Substitutions in an antibody against a Thoeris anti-defense 2-like protein

The target is a Thoeris anti-defense 2-like domain-containing protein from Bacilli: MNIREAIDIALPKGKAITRKEWQKEERMLWIIPTNTSACMILLSNREPVERKLLLGWQPTAEDLQADDWVTY

The starting Fv, with heavy (H:) and light (L:) chains each numbered sequentially, is: VH: QVQLVQSGAEVKETGESLNISCKVSGNSSTDYYISWVRQMPGNGLEWMGRIYPSNFKINYRPSFQGHVTISADKSTSTAYLQWRSLKASDTAMYYCARSPGSEDPRYINTYDLDIWGQGTMVTVSS VL: EIVMTQSPLTLPVTPGAPASISCRSSQSVLNPVGLHLLDWYLQKPGQSPQLLIYLGFMRLSGVPDRFSGSGSGTDFTLKISRVEAEDVGVYYCMQSVTGNDFGQGTRLEIK

Predicted structure:
């Protein structure tokens, strides 16, 4: 699905979205959509605890155009 | 890298005092809390309270407040759980566990209780 | 305090079969920024508890991918796709949004 469709499913439930490409590459990245001041939260399981969360995730144009978004 | 090493098993009688310890060894890349968790024989886990060793702030589960004392010695990186007067119902396994985190309100935790001590068995005979 | 209710309390499983453990909270475990502060622990026989899953779904580094967490709001699930002998023990959910509260535990057994 595209990112908008994934957000429409995940946001009301506070669930995450990810790209299939990110999981294939073992990048272990997730996005948690929010309407809070944290905006979109990037979660990286590969980073040390002090860097696992990035508030205000900045998508690339490729990320916005991708069609491999799935919900978690 | 970070390890929690607890003091040895205790056999006590009702009315006695007790102080058990939890020494933090290794370097932590982040600040942390130390929690105490009780497990009564045949029962589940029960969070008792925590201390933030950097400023000694303590949070108790209300049911334990006044019954135990949590403290820390920053110079030895050791947390303590203390009873002034033991009861038979204090017989349990006691774990210490670490949470990475900070009292800074801008800090956002991802997980808690990620490193556990080996446990201290306390047996109180009446 | 948030009451954490697990089901089942005892779960006998044939080796290689899937397992599913439910955890329900009496209140939302969502923090102010939109994260579910719900963790899963395993206590193997004679051992200290160990963290498996955080934020409801994230596997801690080194946890096998046969473990998965899911859920939202007040309902959470831990799944094991193929139970192995080393998975025997008691599983606890825990909330950390206000204080810390464990579920009662679910004892996983090989039958």
């Amino acid at each position: 699905m595209n990112i908008r469709e994934a957000i429409d499913i995940a946001l009301p439930k506070g669930k995450a979205i990810t790209r299939k490409e990110w999981q294939k590459e073992e990048r272990m990245l997730w996005i948690i959509p929010t309407n809070t001041s944290a905006c979109m939260i990037l979660l990286s399981n590969r980073e040390p605890v002090e860097r696992k969360l990035l508030l205000g995730w900045q998508p690339t144009a490729e990320d916005l155009q991708a069609d491999d978004w799935v919900t978690y | 890298q970070v390890q929690l090493v607890q003091s040895g098993a205790e056999v006590k009688e009702t009315g006695e005092s007790l102080n058990i310890s939890c020494k933090v060894s290794g370097n932590s890349s982040t600040d942390y809390y130390i929690s105490w968790v009780r497990q009564m024989p045949g029962n589940g886990l029960e969070w008792m309270g925590r201390i933030y060793p950097s400023n000694f702030k303590i949070n108790y589960r209300p049911s334990f407040q006044g019954h135990v004392t949590i403290s820390a010695d920053k110079s030895t990186s050791t947390a303590y759980l203390q009873w002034r007067s033991l009861k038979a119902s204090d017989t349990a396994m006691y774990y210490c566990a670490r949470s990475p985190g900070s009292e800074d309100p801008r800090y956002i935790n991802t997980y808690d209780l990620d490193i556990w001590g080996q446990g201290t068995m306390v047996t109180v005979s009446s | 305090e948030i009451v954490m209710t697990q089901s089942p309390l005892t779960l006998p499983v044939t080796p290689g079969a899937p397992a599913s453990i439910s955890c329900r909270s009496s209140q939302s475990v969502l923090n102010p920024v939109g994260l579910h502060l719900l963790d899963w622990y395993l206590q193997k026989p004679g051992q200290s508890p160990q963290l498996l899953i955080y934020l409801g779904f994230m596997r801690l580094s080194g946890v096998p991918d046969r473990f998965s967490g899911s859920g939202s709001g007040t309902d959470f699930t831990l799944k094991i796709s193929r139970v192995e002998a080393e998975d025997v023990g008691v599983y606890y959910c825990m909330q950390s949004v206000t204080g810390n509260d464990f579920g009662q535990g679910t004892r996983l057994e090989i039958k």

All structures and outcomes here are computed predictions, not measurements.

Step 1 makes L:P32S + L:V33Y in CDR-L1. L:Pro32 grazes target Thr36, while L:Val33 hydrogen-bonds to it through the backbone and touches Ala38 (unprefixed residues are the target's). The prediction flags a possible affinity gain, and this becomes the baseline, the best design so far. L:Ser32 still only grazes Thr36, but L:Tyr33 keeps valine's contacts and also reaches Leu55. The pose shifts, pairing the H:Arg106 backbone with Leu55 and bringing H:Tyr107 against Leu54. The larger ring may help seat the antibody along this hydrophobic strand.

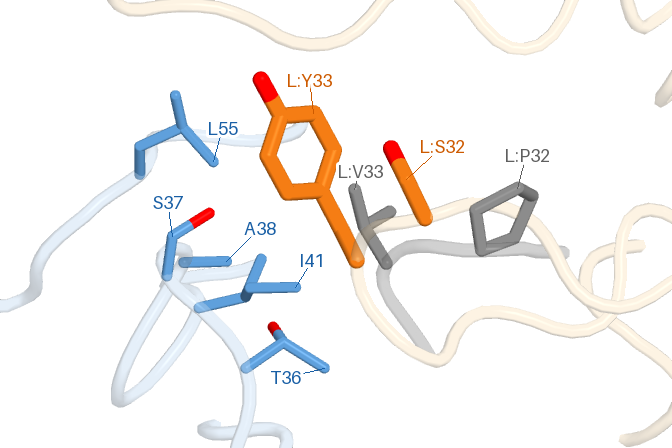
L:V33Y + L:P32S near target Thr36, Ala38 and Leu55, with old side chains gray, new ones orange and target residues blue. In every panel, a dashed line is a polar contact in that particular model; the text follows the consensus of the predictions, so the two can differ.

Step 2 tries H:S29K + L:L35M. H:Ser29, in CDR-H1, brushes Glu50, and L:Leu35 rests against Ile32 and Ile41. The pair makes predicted binding much weaker and is dropped. The complex cannot be placed reliably, so contacts offer no explanation.

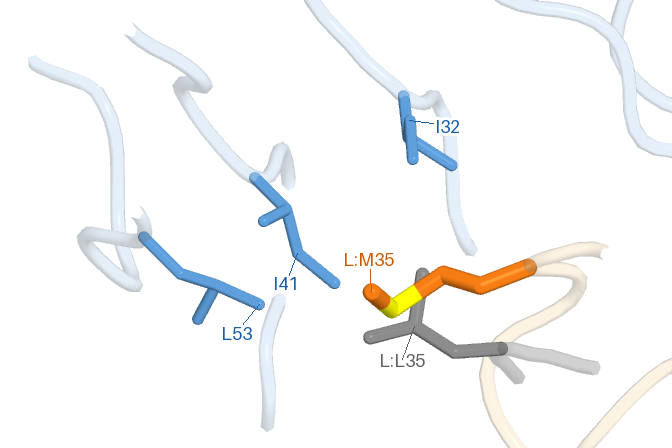
L:L35M beside target Ile32, Ile41 and Leu53.

Step 3 tests H:S29R + H:Y107R, replacing the serine near Glu50 and a CDR-H3 tyrosine lying against Arg51 and Leu54. The modelled interface is much less stable, so the baseline stands. H:Arg29 forms a salt bridge with Glu50, but H:Arg107 keeps only Leu54, and L:Tyr33 loses its hydrogen bond to Thr36. A positive charge may be unwelcome near Arg51 and Lys52.

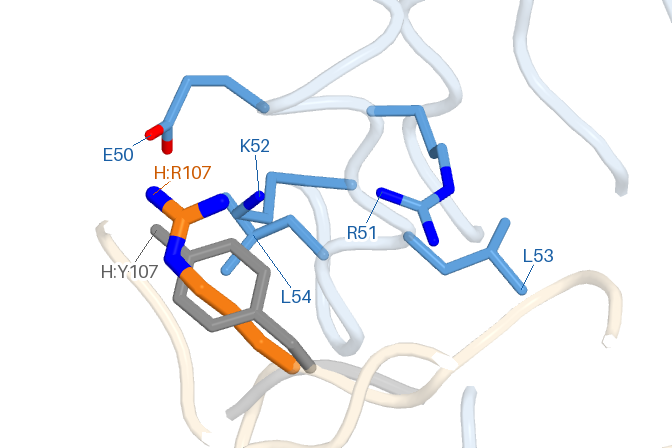
H:Y107R beside target Arg51, Lys52 and Leu54.

Step 4 combines H:Y107F + L:L35K, changing the ring against Arg51 and Leu54 and the leucine against Ile32 and Ile41. Relative to the baseline, the predicted interaction is far weaker, and the pair is discarded. No trustworthy structure emerges. Putting a charge against two isoleucines is plausibly costlier than removing a hydroxyl, but the effects are not separated.

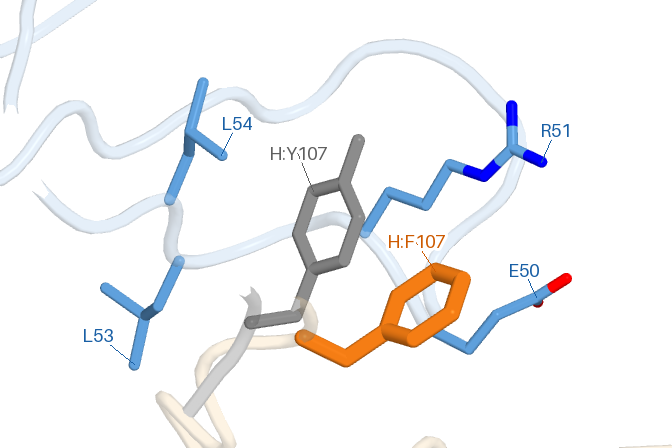
H:Y107F, laid onto the baseline pose, near target Arg51 and Leu54.

Step 5 introduces L:L35W + L:R59L. L:Leu35 meets Ile32 and Ile41, while L:Arg59, in CDR-L2, makes a backbone hydrogen bond to Tyr72. The pair is predicted to reduce affinity sharply and is not kept. The binding arrangement is uncertain. Tryptophan could be too bulky here, though no contacts confirm this.

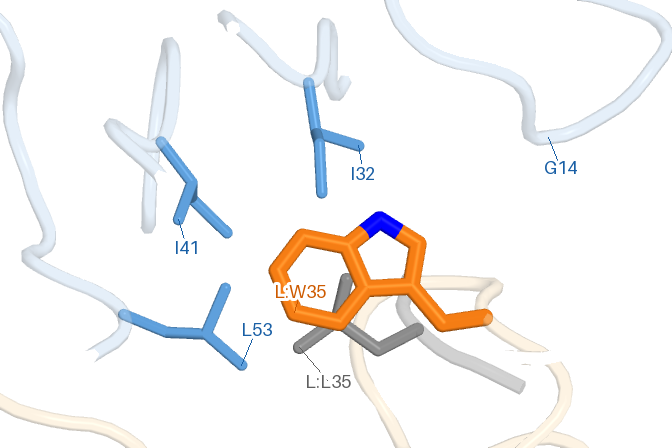
L:L35W beside target Ile32, Ile41 and Leu53.

Step 6 makes H:I108L + H:T110I in CDR-H3. H:Ile108 touches Ile41, Leu53 and Leu55 and pairs its backbone with Leu53, which H:Thr110 only skims. The prediction points to a possible affinity gain, and the baseline adopts both. H:Leu108 keeps all those interactions except the one with Ile41, and H:Ile110 now presses against Leu53. Replacing a polar side chain with a hydrophobic one beside that leucine may outweigh the accompanying loss of L:Tyr33's hydrogen bond to Thr36.

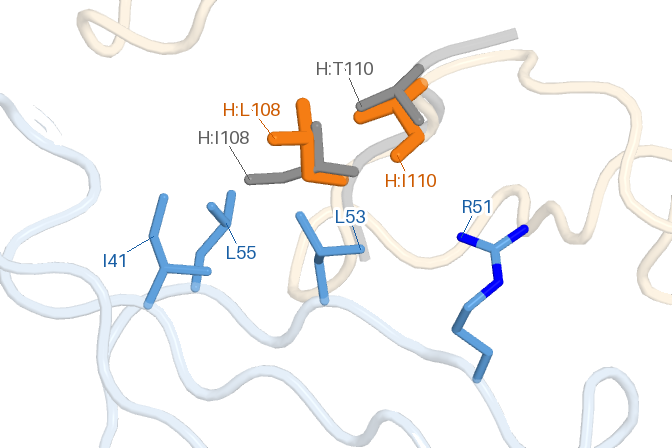
H:I108L + H:T110I beside target Ile41, Leu53 and Leu55.

Step 7 tries L:Y33F + L:F57L. L:Tyr33 lies against Ala38 and Leu55, and L:Phe57, in CDR-L2, covers Lys15, Ala16 and Tyr72. Predicted binding becomes weaker, and neither substitution stays. L:Phe33 preserves tyrosine's contacts, whereas L:Leu57 reaches only Lys15. Lost coverage at position 57 is therefore the likelier cause.

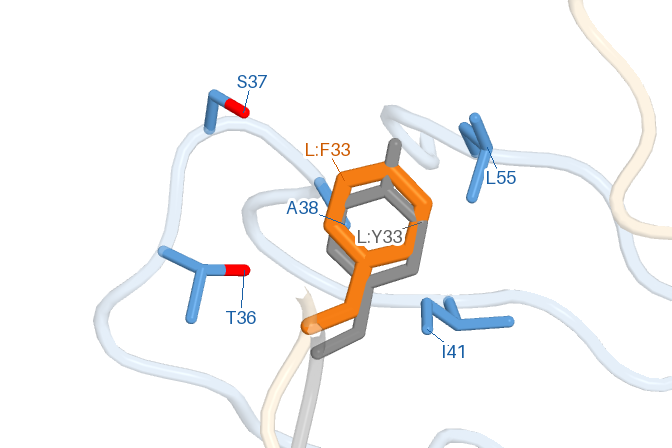
L:Y33F beside target Ala38 and Leu55.

Step 8 tests L:Y33I + L:Y54K, replacing the ring on Ala38 and Leu55 and a framework tyrosine against Leu43 and Arg51. The modelled interface is less stable, leaving the baseline unchanged. L:Ile33 touches Thr36 and Ala38 but misses Leu55, and L:Lys54 scarcely meets either former partner. H:Arg98 also ends up near the like-charged Arg51. New hydrogen bonds from the heavy chain to Lys52 apparently do not compensate.

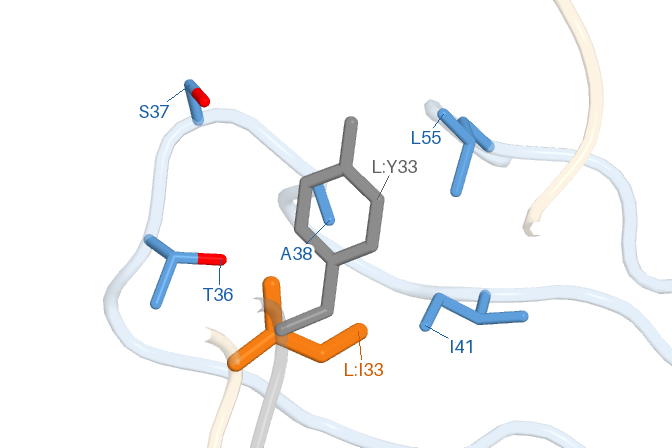
L:Y33I beside target Thr36, Ala38 and Leu55.

Step 9 combines H:Y107F + L:L35R. In this baseline, H:Tyr107 sits against Lys52 and Leu54, and L:Leu35 against Ile32 and Ile41. The predicted interaction is far weaker than the baseline's, and the pair is rejected. There is no dependable structure to inspect. As in step 4, a charge at the hydrophobic patch is suspect, but both variants also carry the phenylalanine.

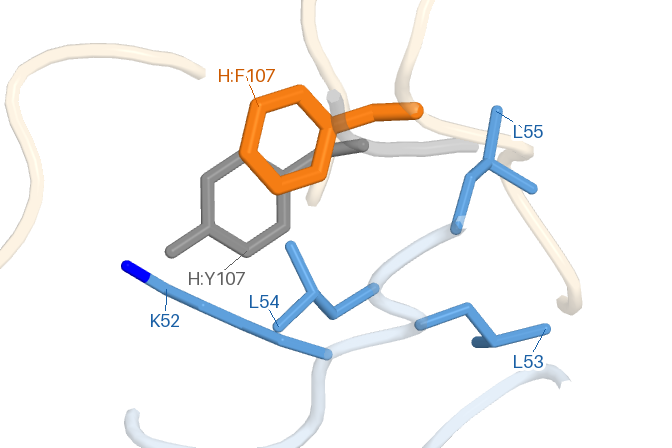
H:Y107F, laid onto the baseline pose, near target Lys52 and Leu54.

Step 10 restores two starting residues with H:L108I + L:Y33V. H:Leu108 touches Leu53 and Leu55 and pairs its backbone with Leu53, while L:Tyr33 meets Ala38 and Leu55. The pair is predicted to reduce affinity and is dropped. L:Val33 hydrogen-bonds to Thr36 and touches Ala38 and Ile41, but not Leu55. H:Ile108 keeps its packing, yet the pose shifts and the CDR-H3 backbone bonds to Leu53 and Leu55 disappear. Because isoleucine allowed those bonds after step 1, this suggests that the tyrosine helps hold the pose.

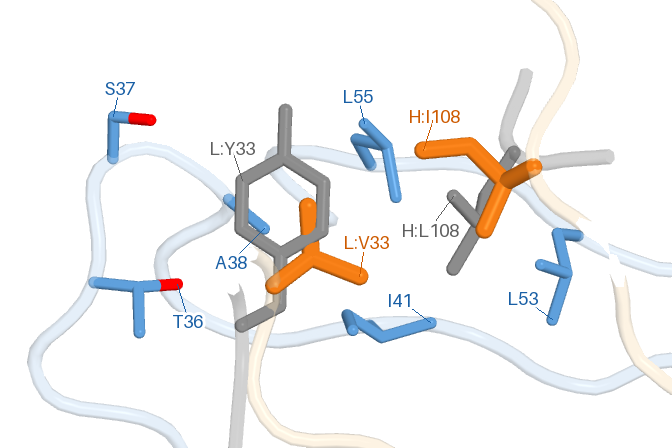
L:Y33V + H:L108I near target Thr36, Ala38, Leu53 and Leu55.

Step 11 introduces H:P100L + L:Y33D, changing a CDR-H3 proline against Arg51 and the tyrosine against Ala38 and Leu55. The prediction flags a possible affinity loss, so the baseline holds. H:Leu100 adds Val49 to its contacts, but L:Asp33 trades both nonpolar partners for a hydrogen bond to Thr36. A small, charged side chain probably suits that surface poorly.

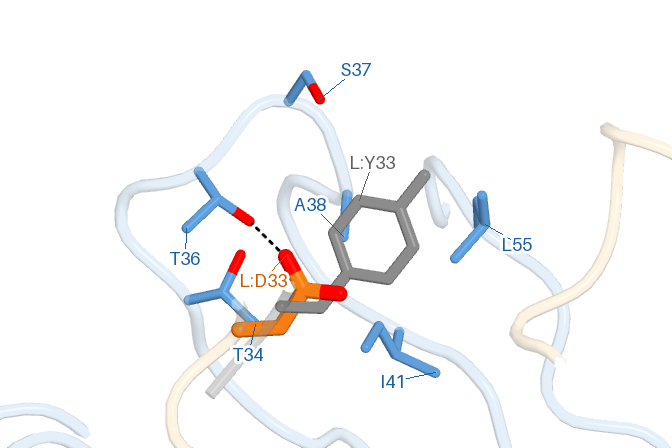
L:Y33D beside target Thr36, Ala38 and Leu55.

Step 12 makes L:G34D + L:L60Q. L:Gly34, in CDR-L1, has no consistent target contact, and L:Leu60, in CDR-L2, just brushes Arg51. The pair makes predicted binding stronger and enters the baseline. L:Asp34 settles against Thr36, while L:Gln60 has no lasting partner. The added contact with a polar loop residue may help, as may removing a largely unused hydrophobic side chain, but neither is tested alone.

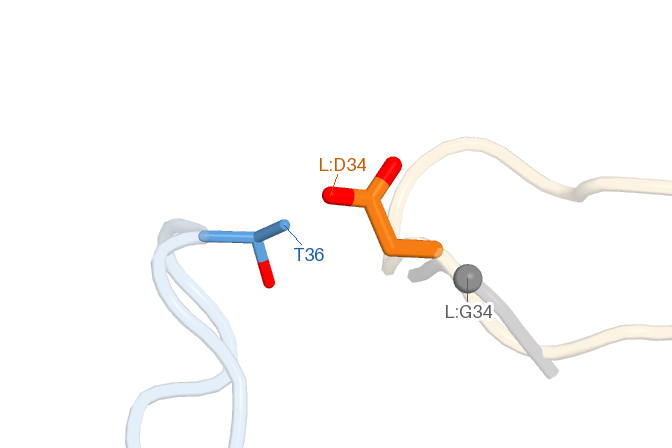
L:G34D beside target Thr36.

Step 13 tries H:G101L + H:L108Q in CDR-H3. H:Gly101 grazes Glu50, and H:Leu108 meets Leu53 through both packing and backbone pairing. The modelled interface is less stable, and the pair is set aside. H:Leu101 still only grazes Glu50, while H:Gln108 keeps leucine's interactions and adds Leu55. Hydrogen bonds appear elsewhere, but the baseline's salt bridge from H:Asp112 to Lys52 is lost. That loss, or a polar amide among leucines, could explain the result.

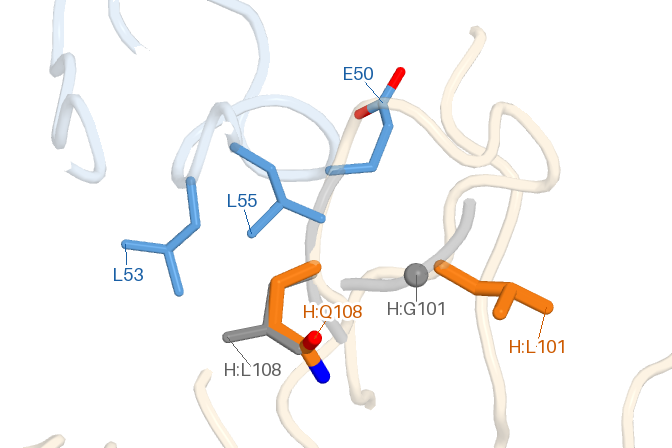
H:L108Q + H:G101L near target Glu50, Leu53 and Leu55.

Step 14 tests L:Y33N + L:V97L. The tyrosine rests on Ala38 and Leu55, while L:Val97, in CDR-L3, does not engage the target. Against the baseline, the predicted interaction is weaker, and both are discarded. L:Leu97 also stays clear. L:Asn33 touches Ala38 and hydrogen-bonds to Thr36 but misses Leu55, and the Lys52 salt bridge disappears. The shorter side chain at position 33 is the more likely cause.

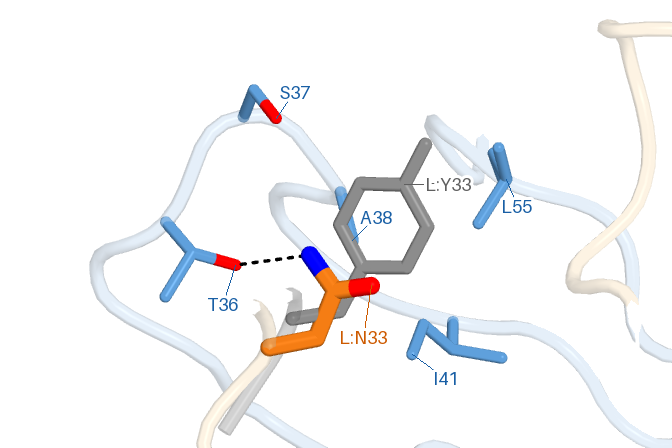
L:Y33N beside target Thr36, Ala38 and Leu55.

Step 15 combines H:D31T + L:L35R. H:Asp31, in CDR-H1, sits against the like-charged Glu50, and L:Leu35 touches Ile41. The pair is predicted to reduce affinity and is not retained. H:Thr31 removes the charge conflict but hardly reaches Glu50. L:Arg35 lies along Ile32 and Ile41 and hydrogen-bonds to the Gly14 backbone, while the Lys52 salt bridge is lost. Arginine can thus fit in the model, but may pay for bringing charge to a nonpolar patch.

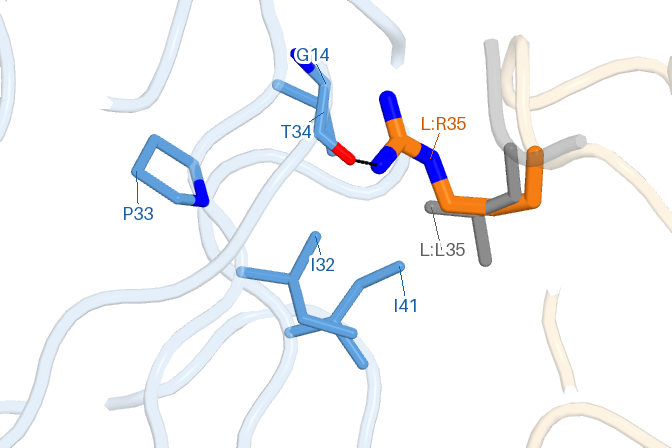
L:L35R beside target Gly14, Ile32 and Ile41.

Step 16 introduces H:D31N + H:Y107N, replacing the aspartate against Glu50 and the ring against Arg51 and Leu54. The prediction signals a possible affinity loss, and the baseline stays. H:Asn31 only skims Glu50, and H:Asn107 makes faint contact with Lys52, Leu53 and Leu54. Losing the ring's broad surface probably costs more than removing the repulsion saves.

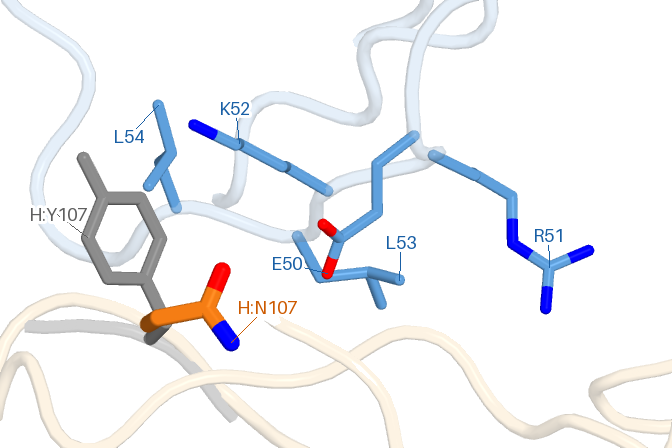
H:Y107N beside target Arg51, Lys52, Leu53 and Leu54.

Step 17 makes H:S29E + L:Y33H. H:Ser29 now hydrogen-bonds to Glu50, and L:Tyr33 spans Ala38 and Leu55. Predicted binding becomes weaker, so neither is carried forward. H:Glu29 loses contact with the target, as might be expected of one acid facing another. L:His33 touches Ala38 and hydrogen-bonds to Thr36 but falls short of Leu55, and L:Asp34 leaves Thr36. Both substitutions may contribute.

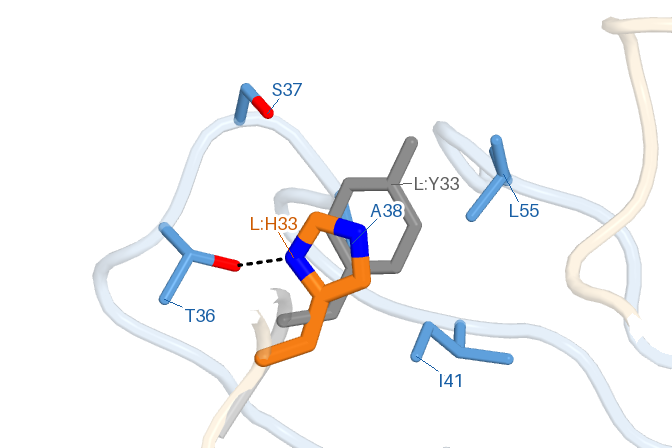
L:Y33H beside target Thr36, Ala38 and Leu55.

Step 18 tries H:P100K + L:Y33Q. H:Pro100 lies against Val49 and Glu50, and L:Tyr33 against Ala38 and Leu55. The modelled interface is much less stable, and the pair is dropped. H:Lys100 trades proline's packing for a backbone hydrogen bond to Lys52. L:Gln33 keeps Ala38 and bonds to Thr36 through its backbone, but loses Leu55. The pose shifts and H:Tyr107 moves from Arg51 to Lys52, perhaps because two supports weaken at once.

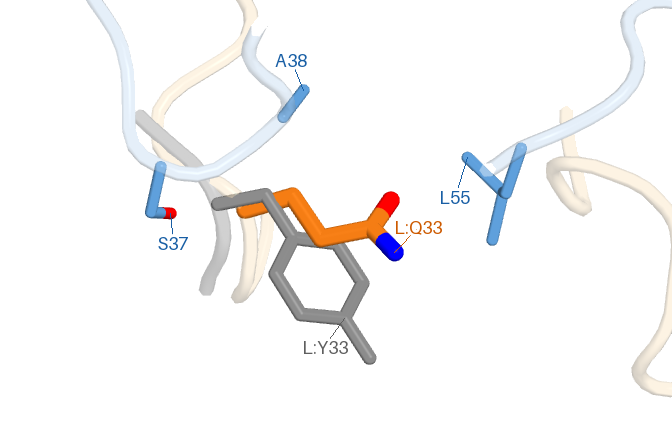
L:Y33Q near target Ala38 and Leu55, with the old binder laid onto the new pose.

The best design is the baseline from step 12, carrying H:I108L + H:T110I + L:P32S + L:V33Y + L:G34D + L:L60Q. Its interface is confidently modelled, and it is predicted to bind far better than the start. Its sequence is: VH: QVQLVQSGAEVKETGESLNISCKVSGNSSTDYYISWVRQMPGNGLEWMGRIYPSNFKINYRPSFQGHVTISADKSTSTAYLQWRSLKASDTAMYYCARSPGSEDPRYLNIYDLDIWGQGTMVTVSS VL: EIVMTQSPLTLPVTPGAPASISCRSSQSVLNSYDLHLLDWYLQKPGQSPQLLIYLGFMRQSGVPDRFSGSGSGTDFTLKISRVEAEDVGVYYCMQSVTGNDFGQGTRLEIK

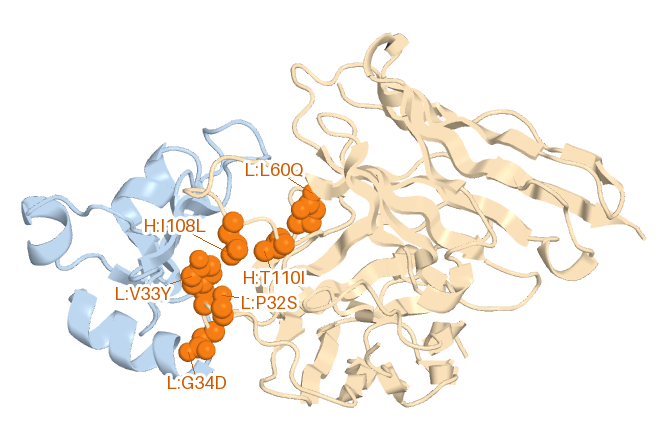
The final complex, with the target pale blue, the binder pale orange and side chains that differ from the start as orange spheres.

The predictions favor a binder that covers the target's hydrophobic strand from Leu53 to Leu55. CDR-H3 pairs its backbone with that strand through H:Arg106 and H:Leu108, places a tyrosine at H:107 against Leu54, and sets aliphatic side chains at H:108 and H:110 against Leu53. The light chain does best with a large aromatic at L:33 spanning Ala38 and Leu55, leucine at L:35 on Ile41, and a ring at L:57 over Lys15, Ala16 and Tyr72. L:Met58 covers Trp30, Leu43 and Tyr72. Around the edges, the favored design has H:Ser29 bonded to Glu50, H:Pro100 against Val49, L:Asp34 against Thr36, and both L:Tyr54 and the acidic H:Asp112 engaging Lys52.

The predictions argue against shrinking the aromatic contacts, putting charges on the nonpolar patches, or giving up Leu55 for a hydrogen bond to Thr36. Every step changes two residues, so these preferences are inferences, best supported where a pattern recurs, as at L:33.